# Mutations at the interface between a minibinder and YycN

The binder covers a mixed surface of helices, strands and loops on YycN, a putative N-acetyltransferase from the Terrabacteria group. Most contacts come from the N-terminal loop and first helix of this 65-residue minibinder. All structures and binding outcomes here are computed predictions, not measurements.

Target sequence: MVILEPMTEVDFQNYLEPAIAEYAQENITNGAWTEETALERARKQYTELLPQGRATPSHFLFTIVEASQQQKVGILWFALEEKQGQSTAFVYDVSIEERYQRHGYGSQAFREMEKKIQELGISKISLHVFGQNHAAQQMYKKLGYVATSMVMSKVLDHE

Starting binder: MRLTDNPFRARFYYRMEDLRDRIREARRSGEISRREYRRLRRELQRVYDREAAEVGVDPYFLFID

Predicted complex (target, then binder):
Amino acid sequence: MVILEPMTEVDFQNYLEPAIAEYAQENITNGAWTEETALERARKQYTELLPQGRATPSHFLFTIVEASQQQKVGILWFALEEKQGQSTAFVYDVSIEERYQRHGYGSQAFREMEKKIQELGISKISLHVFGQNHAAQQMYKKLGYVATSMVMSKVLDHE
Amino acid sequence: MRLTDNPFRARFYYRMEDLRDRIREARRSGEISRREYRRLRRELQRVYDREAAEVGVDPYFLFID
């Protein structure tokens, strides 16, 4: 069984520094950013999104904790967003540390998050998942999420 | 293992889909003409392409429906 504990300042910094580095590296790898500017650009974007850190209004950042061992196994971050005059919850980041995968913690964390969102009076949750992340897509399907749009592509043969 | 896109790509898609949906509703309701609809789609696609580069998103056509 997992619980969602609000991040402490230490937990937040332990999440943030690697997250910034990973985002910078993703954009270096895909060719969008140069190595010289990537880290500064990533840090700036995180600062703009979370100007008051873990206390940023409407943002909810949690450590996922396995209750029996008090073991930190991952993180979960959602925010309340307004779309067409209606508040919805949008999931910005969820991850489970590799050594704790395949224990159902992702699904359990989502069920706990859904309870918190319902307590806030919000009835809709949205997220984006990378198209090649088939495991995450399967988990969301089992949790009752449905795709609202998809972009698909094919590289054609010229030979 | 990360279970979502990174926060900035996730936010980017969410916002662009919202703007697309607003344009579609305006056309469906008759608030804008077919000509205005095509112009707004082109303008939003230009914004999409520019902002996609800023967050490392591979730009695809936003209005394929």

Each candidate is compared with the parent sequence, the best design so far, and only improvements are carried forward.

## L3Y+D18N

Binder L3 rests against target V94, A136 and M139, while D18 touches target K83. The double mutant looks like an improvement in predicted binding and becomes the parent sequence. Y3 retains the backbone hydrogen bonds and also reaches target I96 and G106, and N18 hydrogen-bonds to K83. Either fuller packing or the added bond could be responsible.

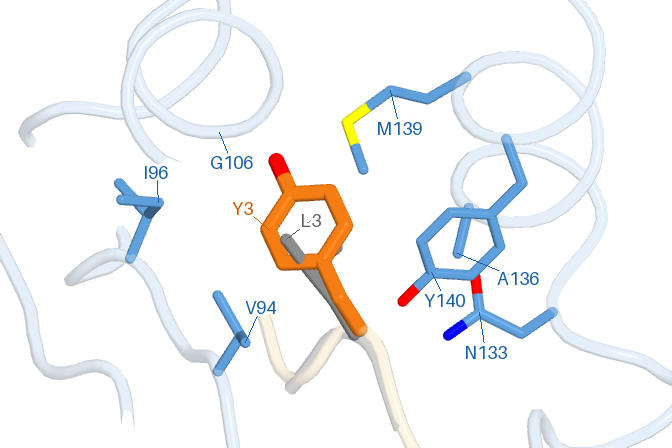
L3Y, with the old side chain gray, the new one orange and target residues including V94, I96 and G106 blue. Each close-up shows one of several predicted models, with close polar atoms joined by dashes; the text follows the consensus of the predictions, so the two can differ.

## F8P

Binder F8, early in the first helix, contacts target Y23, Q45, Y46 and L49. For this variant, binding probably improves, and the mutation is kept. P8 holds the same partners, while binder P7 gains target Y46 and binder R11 forms a salt bridge with target E81. A compact, rigid ring may let the helix settle closer.

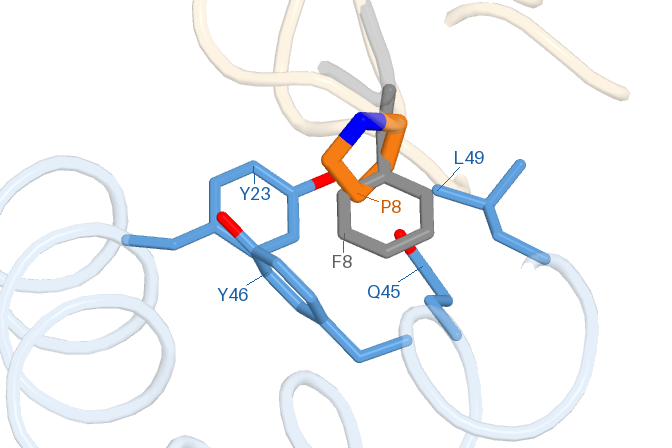
F8P among target Y23, Q45, Y46 and L49.

## Y14F

Binder Y14 lies against target E81, F90 and S126 and hydrogen-bonds to T88. Grafting Y14F onto the parent sequence leaves its predicted grip about the same. F14 retains only E81 and F90, suggesting that the hydroxyl contributes little.

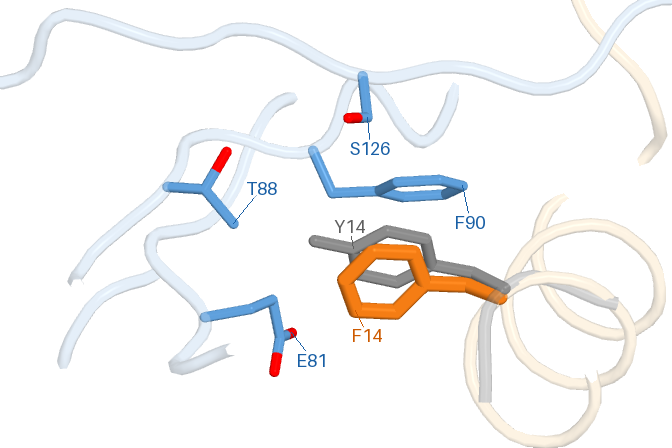
Y14F beside target E81, T88, F90 and S126.

## D21Q

Binder D21, in the first helix, forms a salt bridge with target K83. Predicted binding holds steady with D21Q. Glutamine makes no lasting contact, so the bridge appears dispensable.

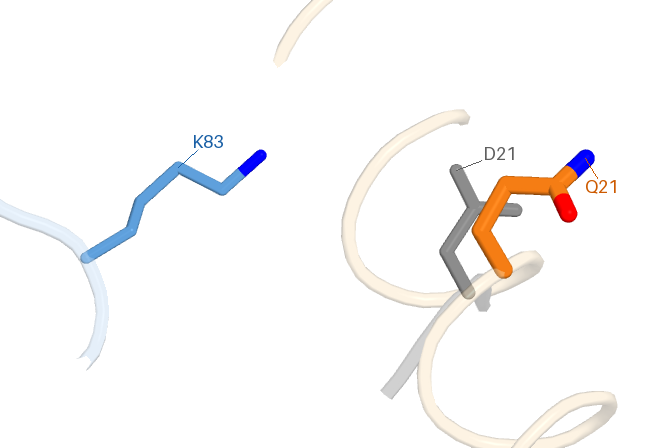
D21Q near target K83.

## E17D+R20Q

Binder E17 hydrogen-bonds to target S149, which binder R20 only grazes. The pair probably makes no difference to binding. D17 forms a salt bridge with target K83 instead and Q20 has no stable partner, so one polar contact may simply replace another.

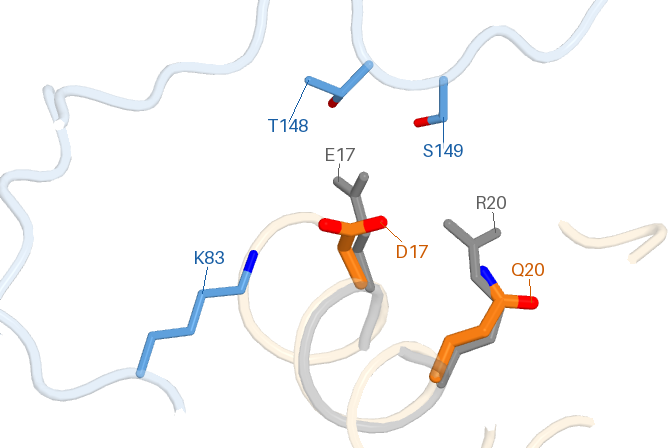
E17D+R20Q with target K83, T148 and S149.

## T4V+R9Y+D21A

Binder T4 hydrogen-bonds to the backbone of target Y92, while R9 and D21 form salt bridges with target E26 and K83, respectively. With these mutations, the binder is predicted to bind more loosely. V4 meets target V91 and D93, and Y9 reaches target F130, but those polar links disappear. The added packing apparently fails to compensate, though no single mutation can be blamed.

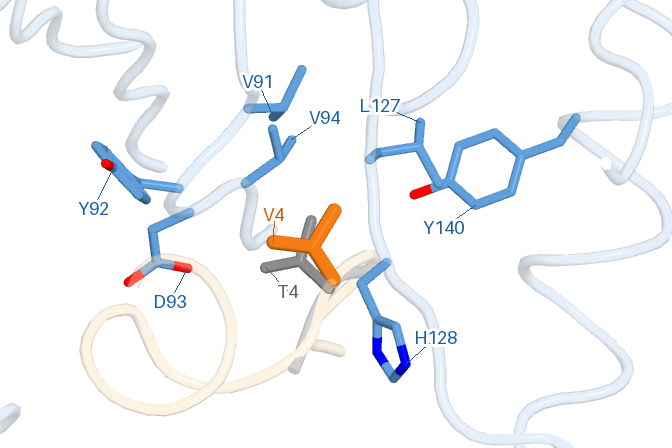
T4V near target V91, Y92 and D93.

## P7Y+Y14L

Binder P7 nestles among target Y46, W77, Y92 and D93, and Y14 hydrogen-bonds to target T88. This mutant looks like a large step backward in predicted binding. Y7 extends to target L49 and H59 but leaves D93, and L14 keeps only target E81 and F90. Binder A10 and R11 also lose interactions, suggesting a displaced helix.

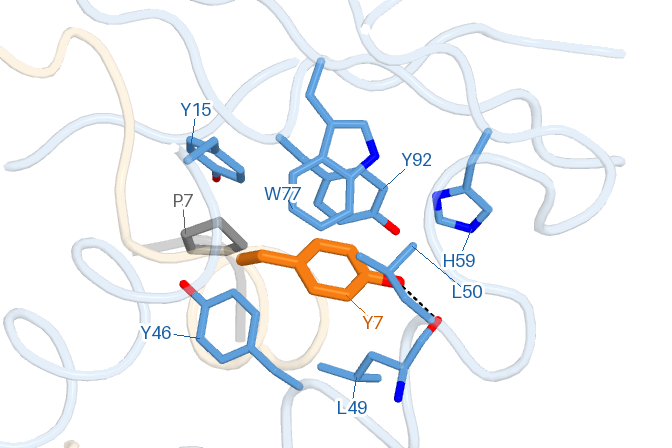
P7Y among target Y46, L49, H59, W77 and Y92.

## N6Y+A10G+R11A

Binder N6 touches target Y23, A10 touches target F90, and R11 engages target L49, E81 and Y92. The computed verdict is improved binding, and all three mutations are carried forward. Y6 spreads across target E22, Y23, E26 and F130, whereas G10 makes little contact and A11 keeps only Y92. The broad aromatic contact may outweigh the lost R11 salt bridge, but the effects are not separated.

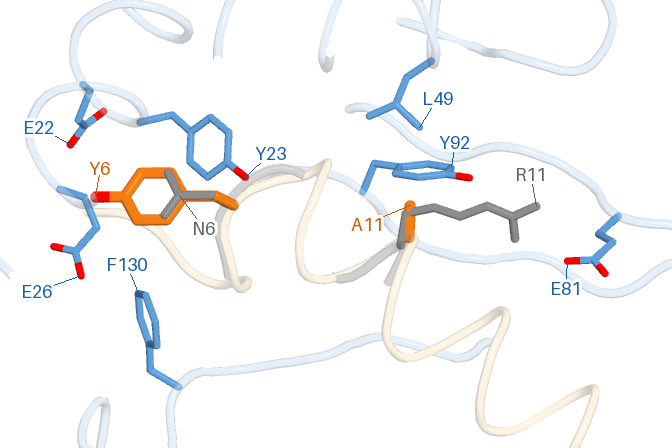
N6Y+R11A with target E22, Y23, E26, E81 and Y92.

## P8M+V55T

Binder P8 sits against target Y23, Q45, Y46 and L49, while V55, in the second helix, skims target Y23, N27 and Q45. Binding probably deteriorates sharply for this variant. M8 loses L49, binder R9 loses Y23, and T55 remains marginal. Losing proline's rigidity is a plausible cause, although T55 may contribute.

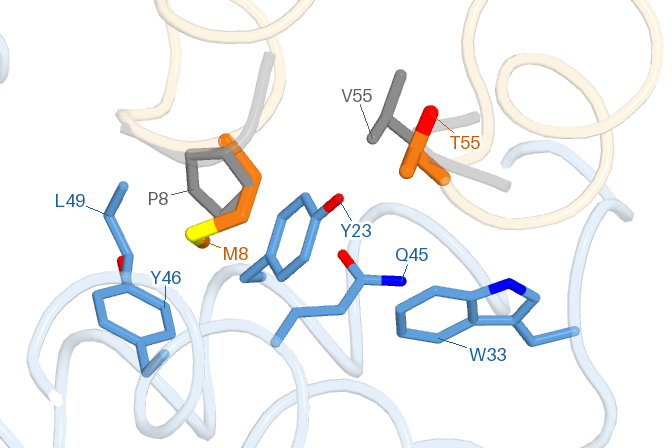
P8M+V55T with target Y23, W33, Q45, Y46 and L49.

## P7Q+A11E+Y60I

Binder P7 occupies the pocket lined by target Y46, W77 and Y92, while A11 touches target Y92 and Y60 touches target V151. Adding these mutations greatly loosens the predicted grip. Q7 gains hydrogen bonds, E11 adds target L49, and I60 keeps V151. The contacts do not explain the decline, though burying polar groups may be costly.

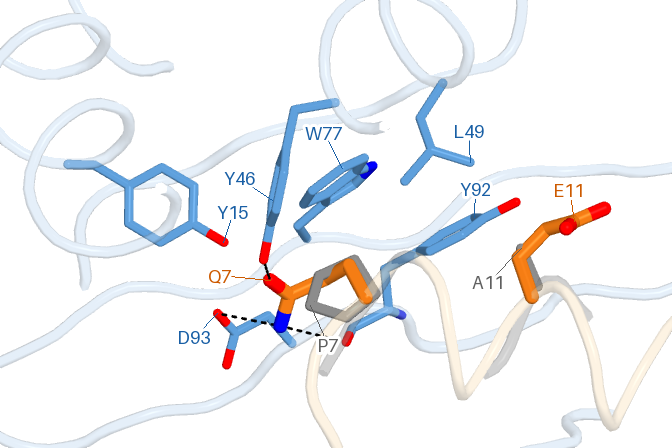
P7Q+A11E near target Y46, L49, W77, Y92 and D93.

## P7F+A53Y

Binder P7 sits in that aromatic pocket, and A53, in the second helix, brushes target W33. The modelled verdict is weaker binding. F7 reaches target L49, L50 and H59 but gives up D93, while Y53 stays peripheral. The larger ring may fit poorly despite touching more residues.

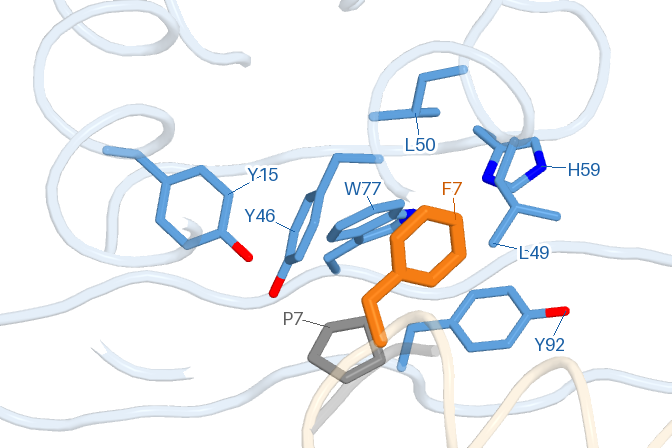
P7F among target Y46, L49, L50, H59 and W77.

## E17T+G56L

Binder E17 hydrogen-bonds to target S149, and the backbone of loop residue G56 bonds to target N30. The pair probably impairs binding. Neither replacement holds a stable contact. Because other candidates lose the S149 bond without penalty, the loop may depend on glycine's backbone freedom.

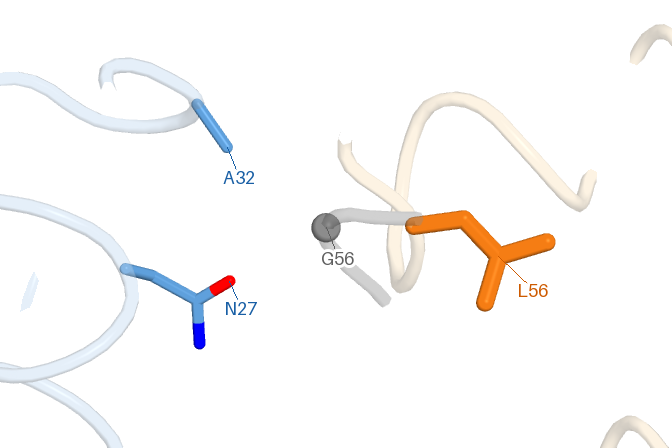
G56L near target N27 and A32.

## Y14F+Y48F

Binder Y14 still hydrogen-bonds to target T88, while Y48, in the second helix, has no persistent target contact. With both mutations, the binder is predicted to bind more tightly, and this becomes the parent sequence. F14 lies against target E81, K83, T88 and F90, binder N18 gains a bond to the backbone of target E82, and F48 remains unengaged. Y14F alone is neutral in an earlier parent sequence, so the gain may depend on Y48F or the intervening mutations.

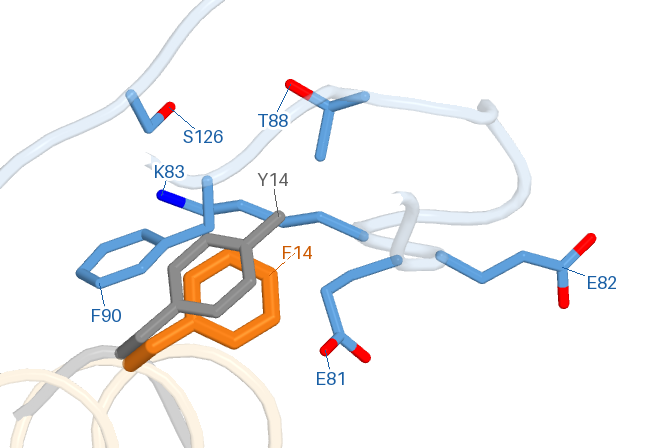
Y14F with target E81, E82, K83, T88 and F90.

## D21P

Binder D21 now only brushes target K83 and Q84. The mutant looks like a step backward in predicted binding. P21 merely grazes Q84. Since glutamine is tolerated here, the likely cause is proline disrupting the helix.

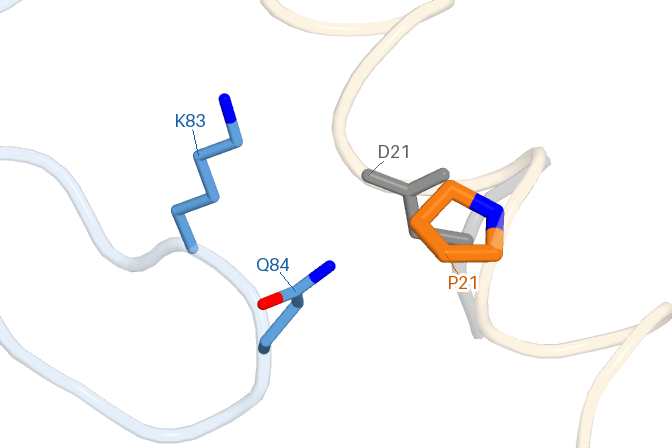
D21P beside target K83 and Q84.

## F14I

Binder F14 contacts target E81, K83, T88 and F90. For this variant, binding probably persists unchanged, so F14 stays. I14 exchanges K83 and T88 for target Y92, suggesting that this patch accepts different hydrophobic shapes.

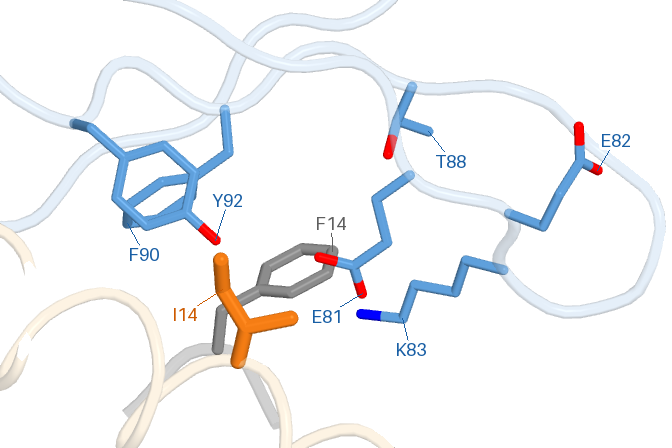
F14I near target E81, K83, T88, F90 and Y92.

## R2W+Y6E+P7A

Binder R2 forms a salt bridge with target D93, Y6 covers target E22, Y23 and E26, and P7 fills the aromatic pocket. Introducing all three mutations loosens the modelled grip. W2 trades the bridge for contact with target E22 and S95, E6 keeps only Y23, and A7 loses D93. Reduced packing and repulsion between E6 and the target's glutamates may both contribute.

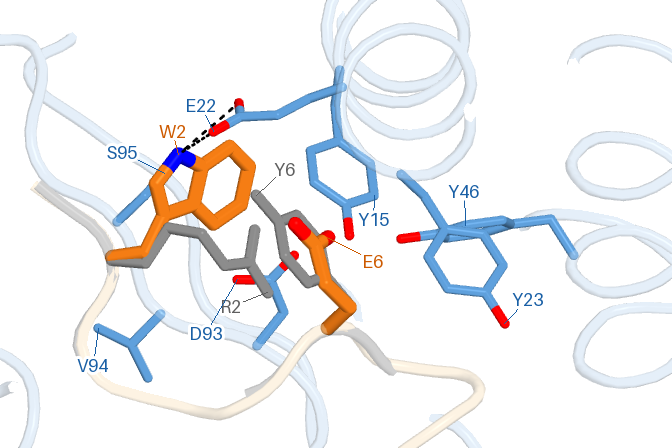
R2W+Y6E with target E22, Y23, D93 and S95.

## P7I+P8T+Y13Q

Binder P7 and P8 flank target Y46, and Y13 leans on target H128. The computed verdict is much weaker binding. The binder cannot be placed reliably, so contacts offer no explanation. Removing both prolines may unsettle the start of the helix.

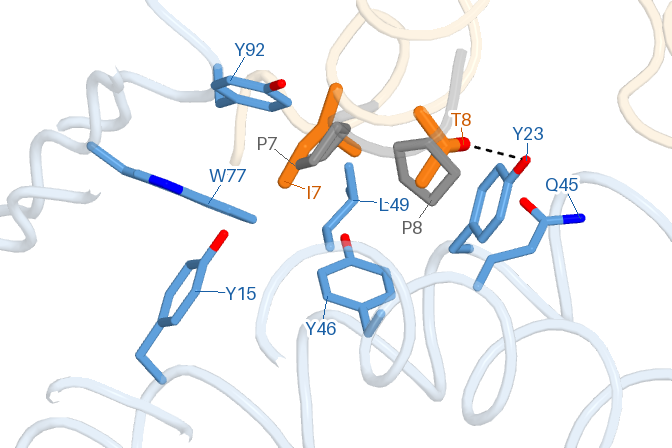
P7I+P8T with target Y23, Y46, W77 and Y92.

## The resulting design

The best design is the Y14F+Y48F candidate, which carries L3Y+N6Y+F8P+A10G+R11A+Y14F+D18N+Y48F in all. It is predicted to bind far better than the starting binder, and its interface is modelled with confidence.

Final binder: MRYTDYPPRGAFYFRMENLRDRIREARRSGEISRREYRRLRRELQRVFDREAAEVGVDPYFLFID

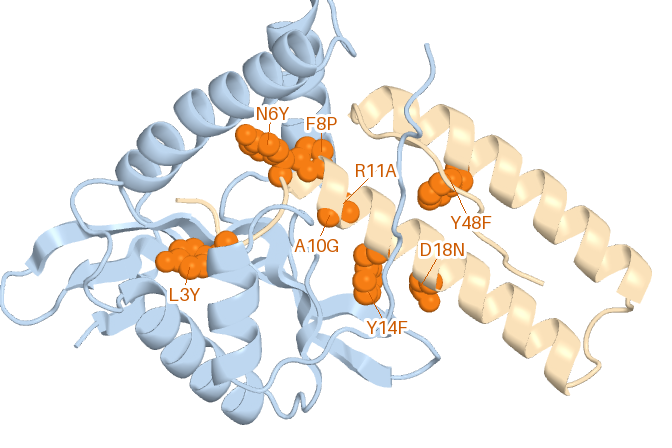
The final complex, with the target pale blue, the binder pale orange and mutated side chains as orange spheres.

## What the predictions favor

The predictions favor an N-terminal loop whose backbone pairs with target V94, I96 and H128. Tyrosine suits binder position 3, near target I96 and M139, and position 6, across target E22, Y23 and E26, although both arrive alongside other mutations. Prolines at binder positions 7 and 8 fit the aromatic surface around target Y46. F8P helps on its own, and every candidate replacing either proline fares worse, always with accompanying mutations.

Further along the binder, small residues are accommodated at positions 10 and 11, and position 14 suits a hydrophobic side chain against target F90. The polar links from binder T4, R9 and G56 appear worth preserving. The predictions argue against bulky or polar residues at position 7, against proline at position 21 and, more tentatively, against an acidic residue at position 6.